The target is a winged helix-turn-helix domain-containing protein from Shewanella.

Target sequence: MVDFKEGNVLILVDMKSGLVKFELSNSNLVFDRPCRLGRNELLLLITLFENLDIPLSRIELIKLCWEKKFVTDNTLSVSVSKLRKLLSIIDCHDDLKTINCYGYMLAPEVANYQKVTTDKVDLLVISKV

Starting nanobody, numbered sequentially along the chain: QVQLVESGGGSAQPGGSLRLSCAVSGSISSDSVIGWFRQAPGKQRELVARIDASNGDINYADSVKGRFTISRDNGWNTVYLQSNSLKPEDSAVYYCNVVDIYLGGIRVYLYWGQGTQVTVSS

A model of the two together, with the target as the first chain:
Amino acid sequence: MVDFKEGNVLILVDMKSGLVKFELSNSNLVFDRPCRLGRNELLLLITLFENLDIPLSRIELIKLCWEKKFVTDNTLSVSVSKLRKLLSIIDCHDDLKTINCYGYMLAPEVANYQKVTTDKVDLLVISKV
Amino acid sequence: QVQLVESGGGSAQPGGSLRLSCAVSGSISSDSVIGWFRQAPGKQRELVARIDASNGDINYADSVKGRFTISRDNGWNTVYLQSNSLKPEDSAVYYCNVVDIYLGGIRVYLYWGQGTQVTVSS
Repeated sequence: MVDFKEGNVLILVDMKSGLVKFELSNSNLVFDRPCRLGRNELLLLITLFENLDIPLSRIELIKLCWEKKFVTDNTLSVSVSKLRKLLSIIDCHDDLKTINCYGYMLAPEVANYQKVTTDKVDLLVISKV
Repeated sequence: QVQLVESGGGSAQPGGSLRLSCAVSGSISSDSVIGWFRQAPGKQRELVARIDASNGDINYADSVKGRFTISRDNGWNTVYLQSNSLKPEDSAVYYCNVVDIYLGGIRVYLYWGQGTQVTVSS
């Protein structure tokens, strides 16, 4: 059984489908049970990543990620919790910060977030530094 | 197994030039993305330039566009960053990075070099 706390795990997010894979760095190991982010969680992650170190208001996040649907404040906070749970696999959930009385920010302190787009892939690669 | 070793860092005057090299030991796939990142004290590591091995596409950060040029040798044994018209804000540790991609993204391997310091006097 692979120890996720060693900091060798990559989180790979397919930016089109939201499919999430976990790989042990520099290894052939791939976990059998990939998960998938829902459309709104994927849009939330992408929005936060595209605005690294910039606080985004709850109103702005709801508009960007939940277009035509009425959304309660609880819906956003649940989606943030789901993203934090994903990031906690490599112990980097604190990078997704609550900005009190305002909204949220992705502020990389313990992980590296890099977008890799080629003709064959469109990935967000998350790794502990 | 891929290993990356940067060289060519050092001190420069404003307006000067440095050529950084990244020696790539081992084989990378034809779908790899190779690039340069930099990190100044108190800042996050940021993309400087990258090249897509599959088609040769090159991307630059806006802050270096027109001043920096990424290139490579024919065998992808060395990747270069020609850094011209240097400014004090270019001072950082520069890191070589490879994202080695197999099977259309089914397998991904991430490699970083140890970094080389670039210091441009103010």

All structures and outcomes here are computed predictions, not measurements.

## Trial 1

The I106Y, R107G, Y111Q variant was predicted to bind far less strongly than the starting design. In CDR3, R107 had formed a salt bridge with target E23, hydrogen-bonded to the backbone of S27 and N28, and lain against V30. Glycine offers no side chain for any of this, a plausible cause, since binder I106 and Y111 had only grazed the target. The variant could not be placed reliably.

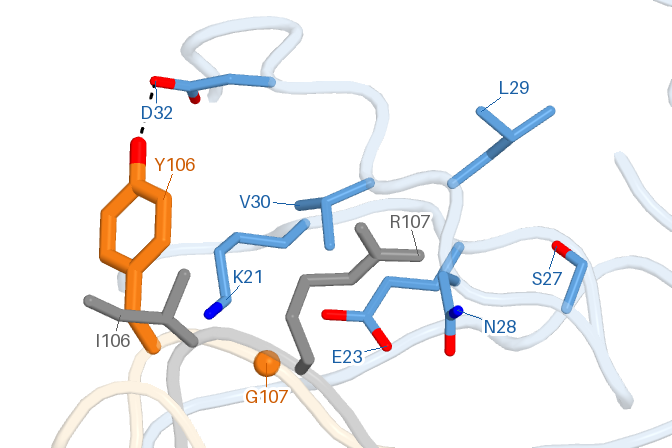
I106Y and R107G near target K21, E23, S27, N28 and V30, with old side chains gray, new ones orange and target residues blue. Here and below, any dashes link polar atoms that lie close in one sampled model; the text follows the consensus of the predictions, so the two can differ.

## Trial 2

Think of D31T with R107H as a large predicted downgrade. The pose became uncertain, and both substitutions removed salt-bridge partners: CDR1's D31 had paired with target K120, and R107 with target E23. Histidine is shorter than arginine and usually uncharged.

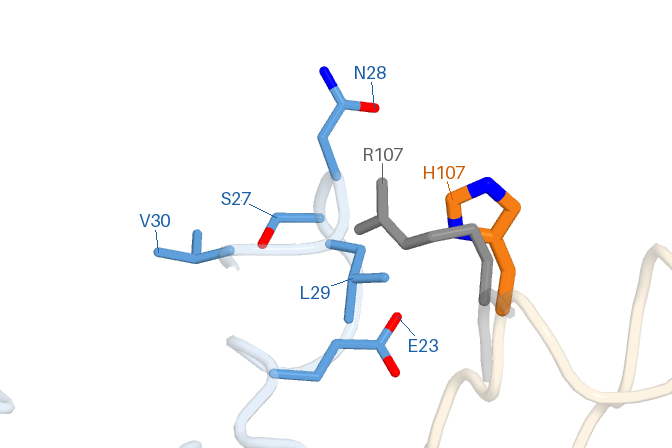
R107H beside target E23, S27, N28 and V30.

## Trial 3

Carrying R50I, R107T and Y111K, the binder formed a far weaker modelled interaction, with no dependable pose. Besides losing R107, it gave up CDR2's R50, which had hydrogen-bonded to the backbone of target K115. An isoleucine side chain cannot make that bond.

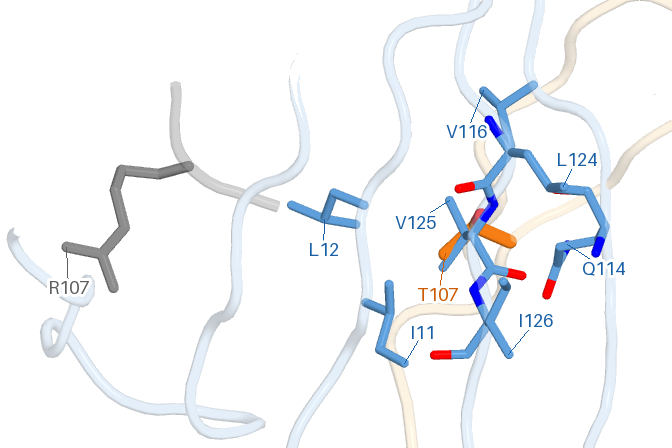
R107T, overlaid on the earlier pose, with target L12, Q114, V116 and V125.

## Trial 4

The predicted effect of R50H, N97L and R107K on affinity was severely detrimental. Lysine kept the charge at binder position 107, though not arginine's spread of hydrogen-bond donors, while leucine could not reproduce the bond from CDR3's N97 to target Q114. With R50 also gone and the pose unresolved, no single loss could be blamed.

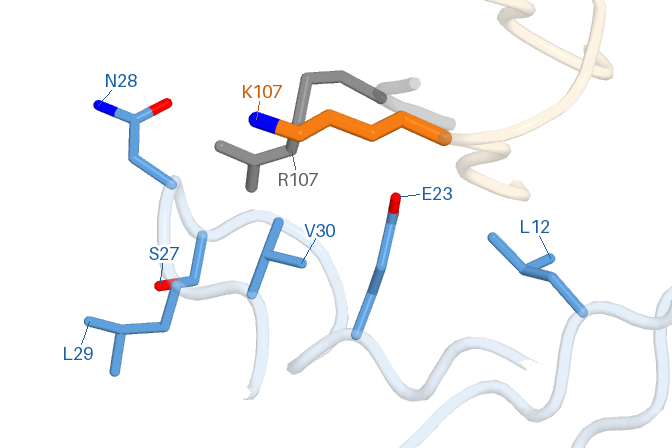
R107K, overlaid on the earlier pose, near target E23, S27, N28 and V30.

## Trial 5

Relative to the starting design, D31Y, N97Y and I106W greatly weakened the predicted association. R107 was intact, yet no convincing complex emerged. Aromatic rings replaced the binder's small polar partners for target K120 and Q114, and may also have crowded the interface.

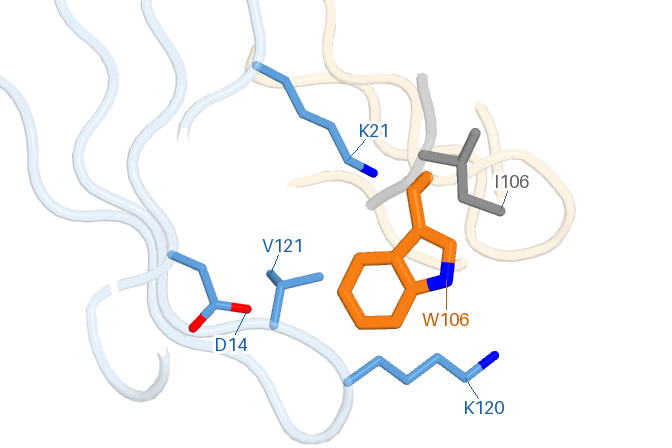
I106W, overlaid on the earlier pose, near target D14, K21, K120 and V121.

## Trial 6

R50Y and G105I in the binder sharply weakened predicted binding and left its placement uncertain. Tyrosine may not have reproduced R50's bond to the backbone of target K115. Isoleucine also added bulk in CDR3, where G105 had skimmed target K21 and V121.

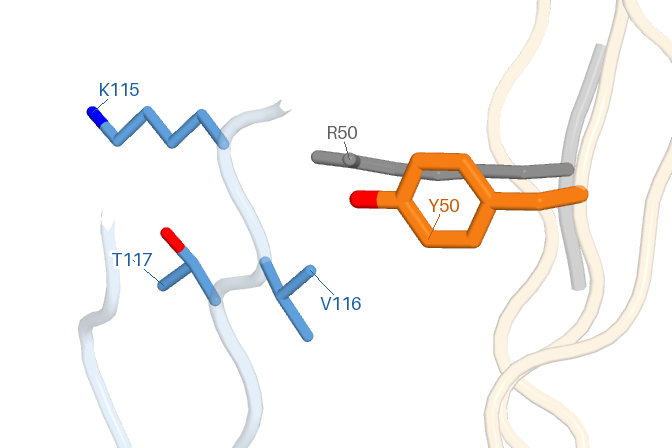
R50Y beside target K115, V116 and T117.

## Trial 7

The L103S, I106L variant seemed, in the model, to bind about as strongly as the starting design. Binder position 103 had no steady contact with either side chain, and L106 brushed target K21 and E23 as isoleucine had, plus V30. Binder Y111 settled against target N26, while R107 lost its bond to S27. The starting design remained the best so far.

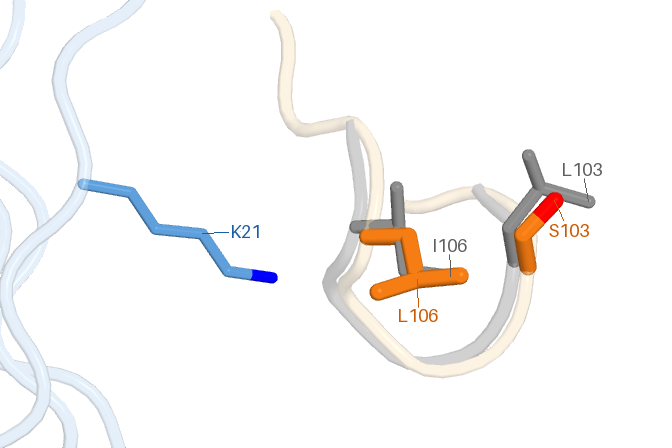
I106L and L103S, with target K21.

## Trial 8

G104R, V108T and L110I amounted to a large predicted downgrade, without a trustworthy pose. In CDR3, V108 had rested on target L12 and made a backbone hydrogen bond to E23, while L110 covered L10. Threonine's hydroxyl may suit this hydrophobic strand surface poorly, and arginine at 104 could have been unwelcome near target K120.

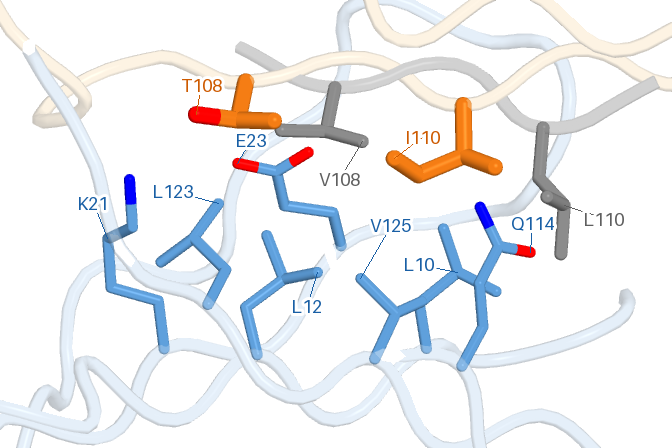
L110I and V108T near target L10, L12, E23 and V125.

## Trial 9

With D52T and L103Y, the binder formed a stronger predicted interaction than the starting design. In CDR2, T52 lay against target T118 as aspartate had, and Y103 made no steady contact, so the local contacts did not explain the gain. Elsewhere, binder Y111 and W112 came to rest on target N26 and V129, respectively. Both substitutions were carried forward.

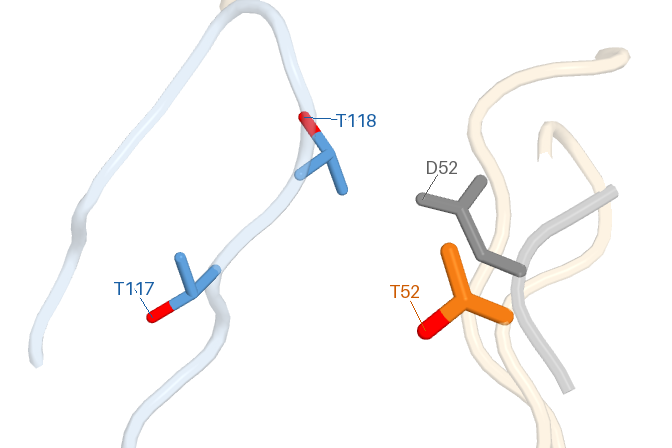
D52T beside target T117 and T118.

## Trial 10

The expected effect of V99I, G105P and Y111D on affinity was beneficial. In CDR3, V99 had touched only target V116, whereas the larger isoleucine also reached Q114 and V125, plausibly filling the strand surface better. P105 lost the backbone bond that glycine had made to target K21 in the preceding design, and D111 lost contact with N26.

Binder R50 gained a hydrogen bond to target Q114, I101 moved from V121 to V116, and D31 traded its K120 salt bridge for contact with T118. No substitution could take sole credit, and all three were kept.

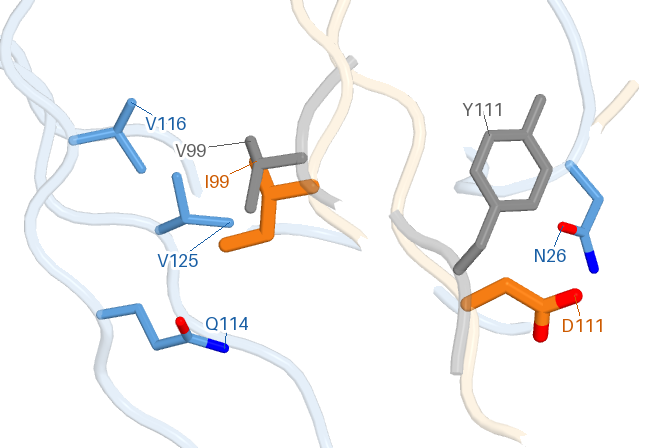
V99I and Y111D with target N26, Q114, V116 and V125.

## Trial 11

Relative to the best design so far, Y103V and L110G greatly weakened the predicted association, leaving no reliable pose. By now, binder Y103 hydrogen-bonded to target T118 and leaned on K120, while L110 covered target L10 and S127. Valine lacks the hydroxyl, and glycine would leave L10 uncovered.

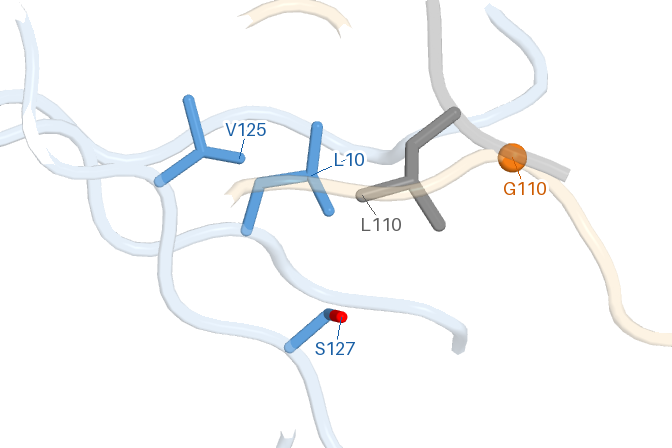
L110G, overlaid on the earlier pose, near target L10, V125 and S127.

## Trial 12

V33T, N97D and I99W in the binder markedly weakened predicted binding, and the complex was unresolved. Tryptophan may have been too large for I99's place among target Q114, V116 and V125. Aspartate also put a charge on the binder's partner for Q114, and threonine added polarity where CDR1 grazed V116.

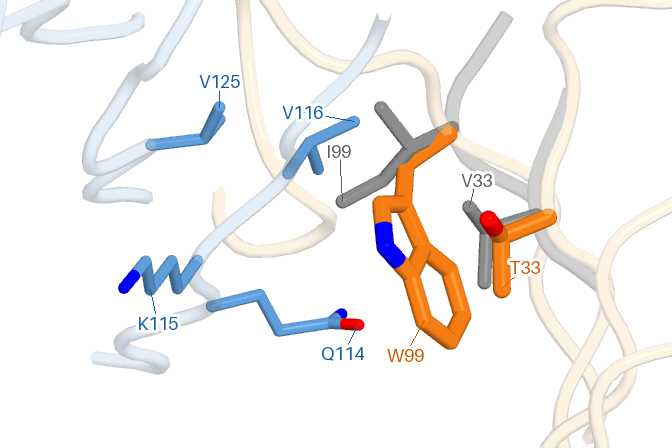
I99W and V33T, overlaid on the earlier pose, near target Q114, V116 and V125.

## Trial 13

The Y103E, R107L, V108M variant appeared in the prediction to bind far less strongly than the best design so far, with no settled pose. Binder R107 had been resting on target V30 without its earlier salt bridge, so losing that pairing was an insufficient explanation. Methionine may have fitted poorly in V108's place against target L10 and L12, and glutamate removed Y103's ring from K120.

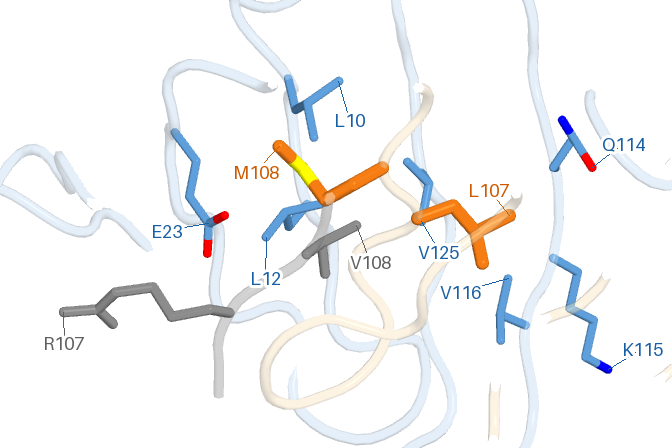
R107L and V108M, overlaid on the earlier pose, with target L10, L12, E23 and V125.

## Trial 14

Think of Y103F with L110I as a predicted downgrade. Binder F103 touched target K120 and V121 but lacked the hydroxyl for T118, and I110 kept target L10 but lost S127. Binder D31 left T118 to regain its K120 salt bridge, while R45 and I101 lost contact with target V129 and V116. Even these conservative changes seemed to loosen the fit.

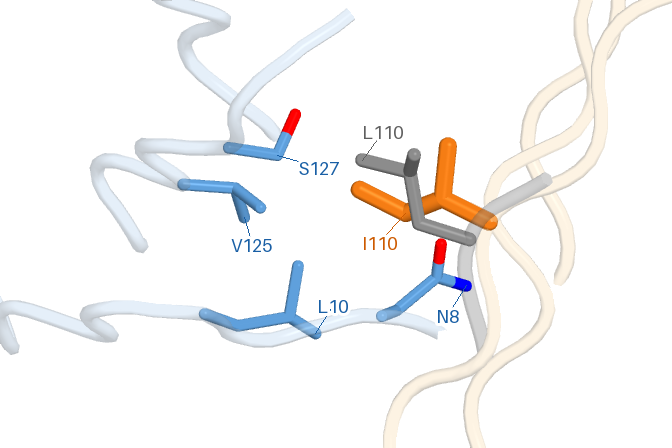
L110I near target N8, L10, V125 and S127.

## Trial 15

Carrying D31N and L110R, the binder formed a far weaker modelled interaction than the best design so far and could not be positioned reliably. Asparagine is similar in size to D31, which lay against target T118, but lacks its charge. Placing a charged arginine over hydrophobic target L10 seemed the likelier problem.

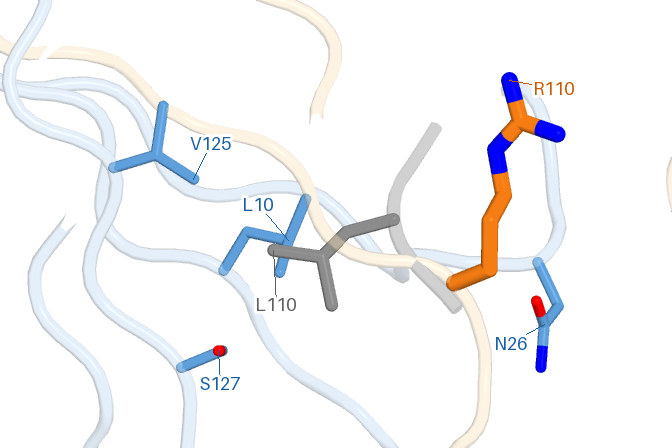
L110R, overlaid on the earlier pose, near target L10, N26, V125 and S127.

## Trial 16

D57A, D100Q and Y103V were expected to have essentially no effect on affinity, and were not kept. Binder positions 57 and 100 made no steady contact before or after. V103 still touched target K120 but lost the T118 bond, while binder D31 returned from T118 to its K120 salt bridge and I101 regained target V121. This tolerance of Y103V pointed to L110G as the main liability in trial 11.

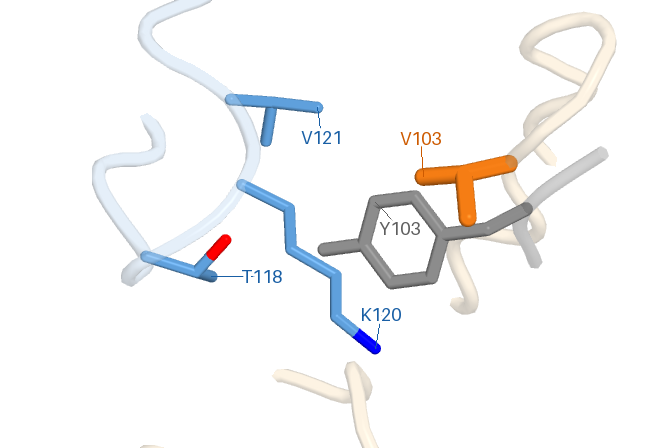
Y103V beside target T118, K120 and V121.

## Trial 17

Relative to the best design so far, I28L and I106L strengthened the predicted association, and both were kept. CDR1 position 28 had no steady contact either way. Binder L106 retained isoleucine's contact with target V121 and added a backbone hydrogen bond to K21, perhaps because leucine let the loop settle differently. I106L had brought no net gain alongside L103S in trial 7, so any benefit may depend on context.

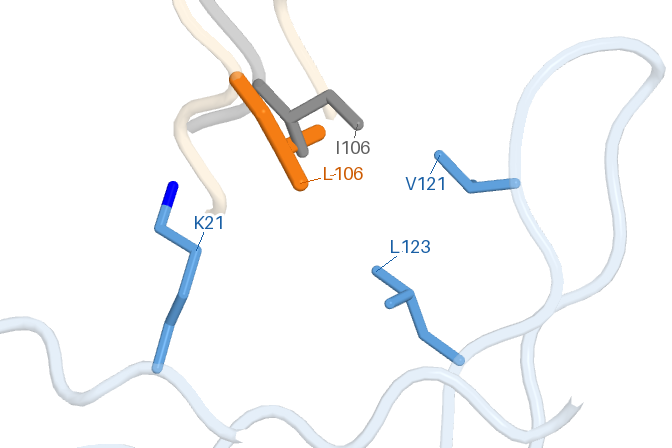
I106L with target K21, V121 and L123.

## What the predictions favor

The best design overall came from trial 17 and carried I28L, D52T, V99I, L103Y, G105P, I106L and Y111D. Its interface was modelled with confidence, and it was predicted to bind far more strongly than the start.

Final sequence: QVQLVESGGGSAQPGGSLRLSCAVSGSLSSDSVIGWFRQAPGKQRELVARITASNGDINYADSVKGRFTISRDNGWNTVYLQSNSLKPEDSAVYYCNVIDIYYGPLRVYLDWGQGTQVTVSS

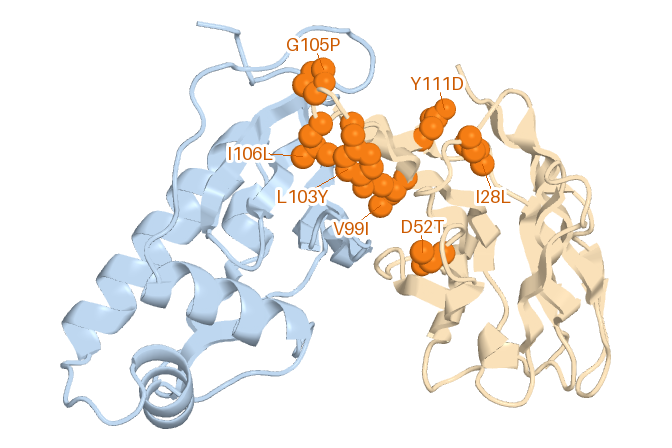
The final complex, with the target pale blue, the binder pale orange and side chains differing from the start as orange spheres.

The predictions favor medium-sized aliphatic side chains over the target's strands: binder V33, I99 and I101 on target V116, V108 on L10 and L12, and L110 on L10. Binder L106 and V108 add backbone bonds to target K21 and E23.

Around this core, they favor keeping the binder's polar residues: R107 for target E23 and S27, R50 for Q114 and the K115 backbone, and N97 for Q114. Every variant replacing one fared far worse, though always alongside other substitutions. Binder D31 and Y103 meet target T118, with position 103 the more tolerant. From the framework, F37 contacts target Q114, Q44 meets D53 and P108, and R45 and W112 meet V129 and N112, respectively.

The predictions argue against large aromatics at binder positions 97 and 99, glycine or a charge at 110, and replacing V108 or those polar anchors.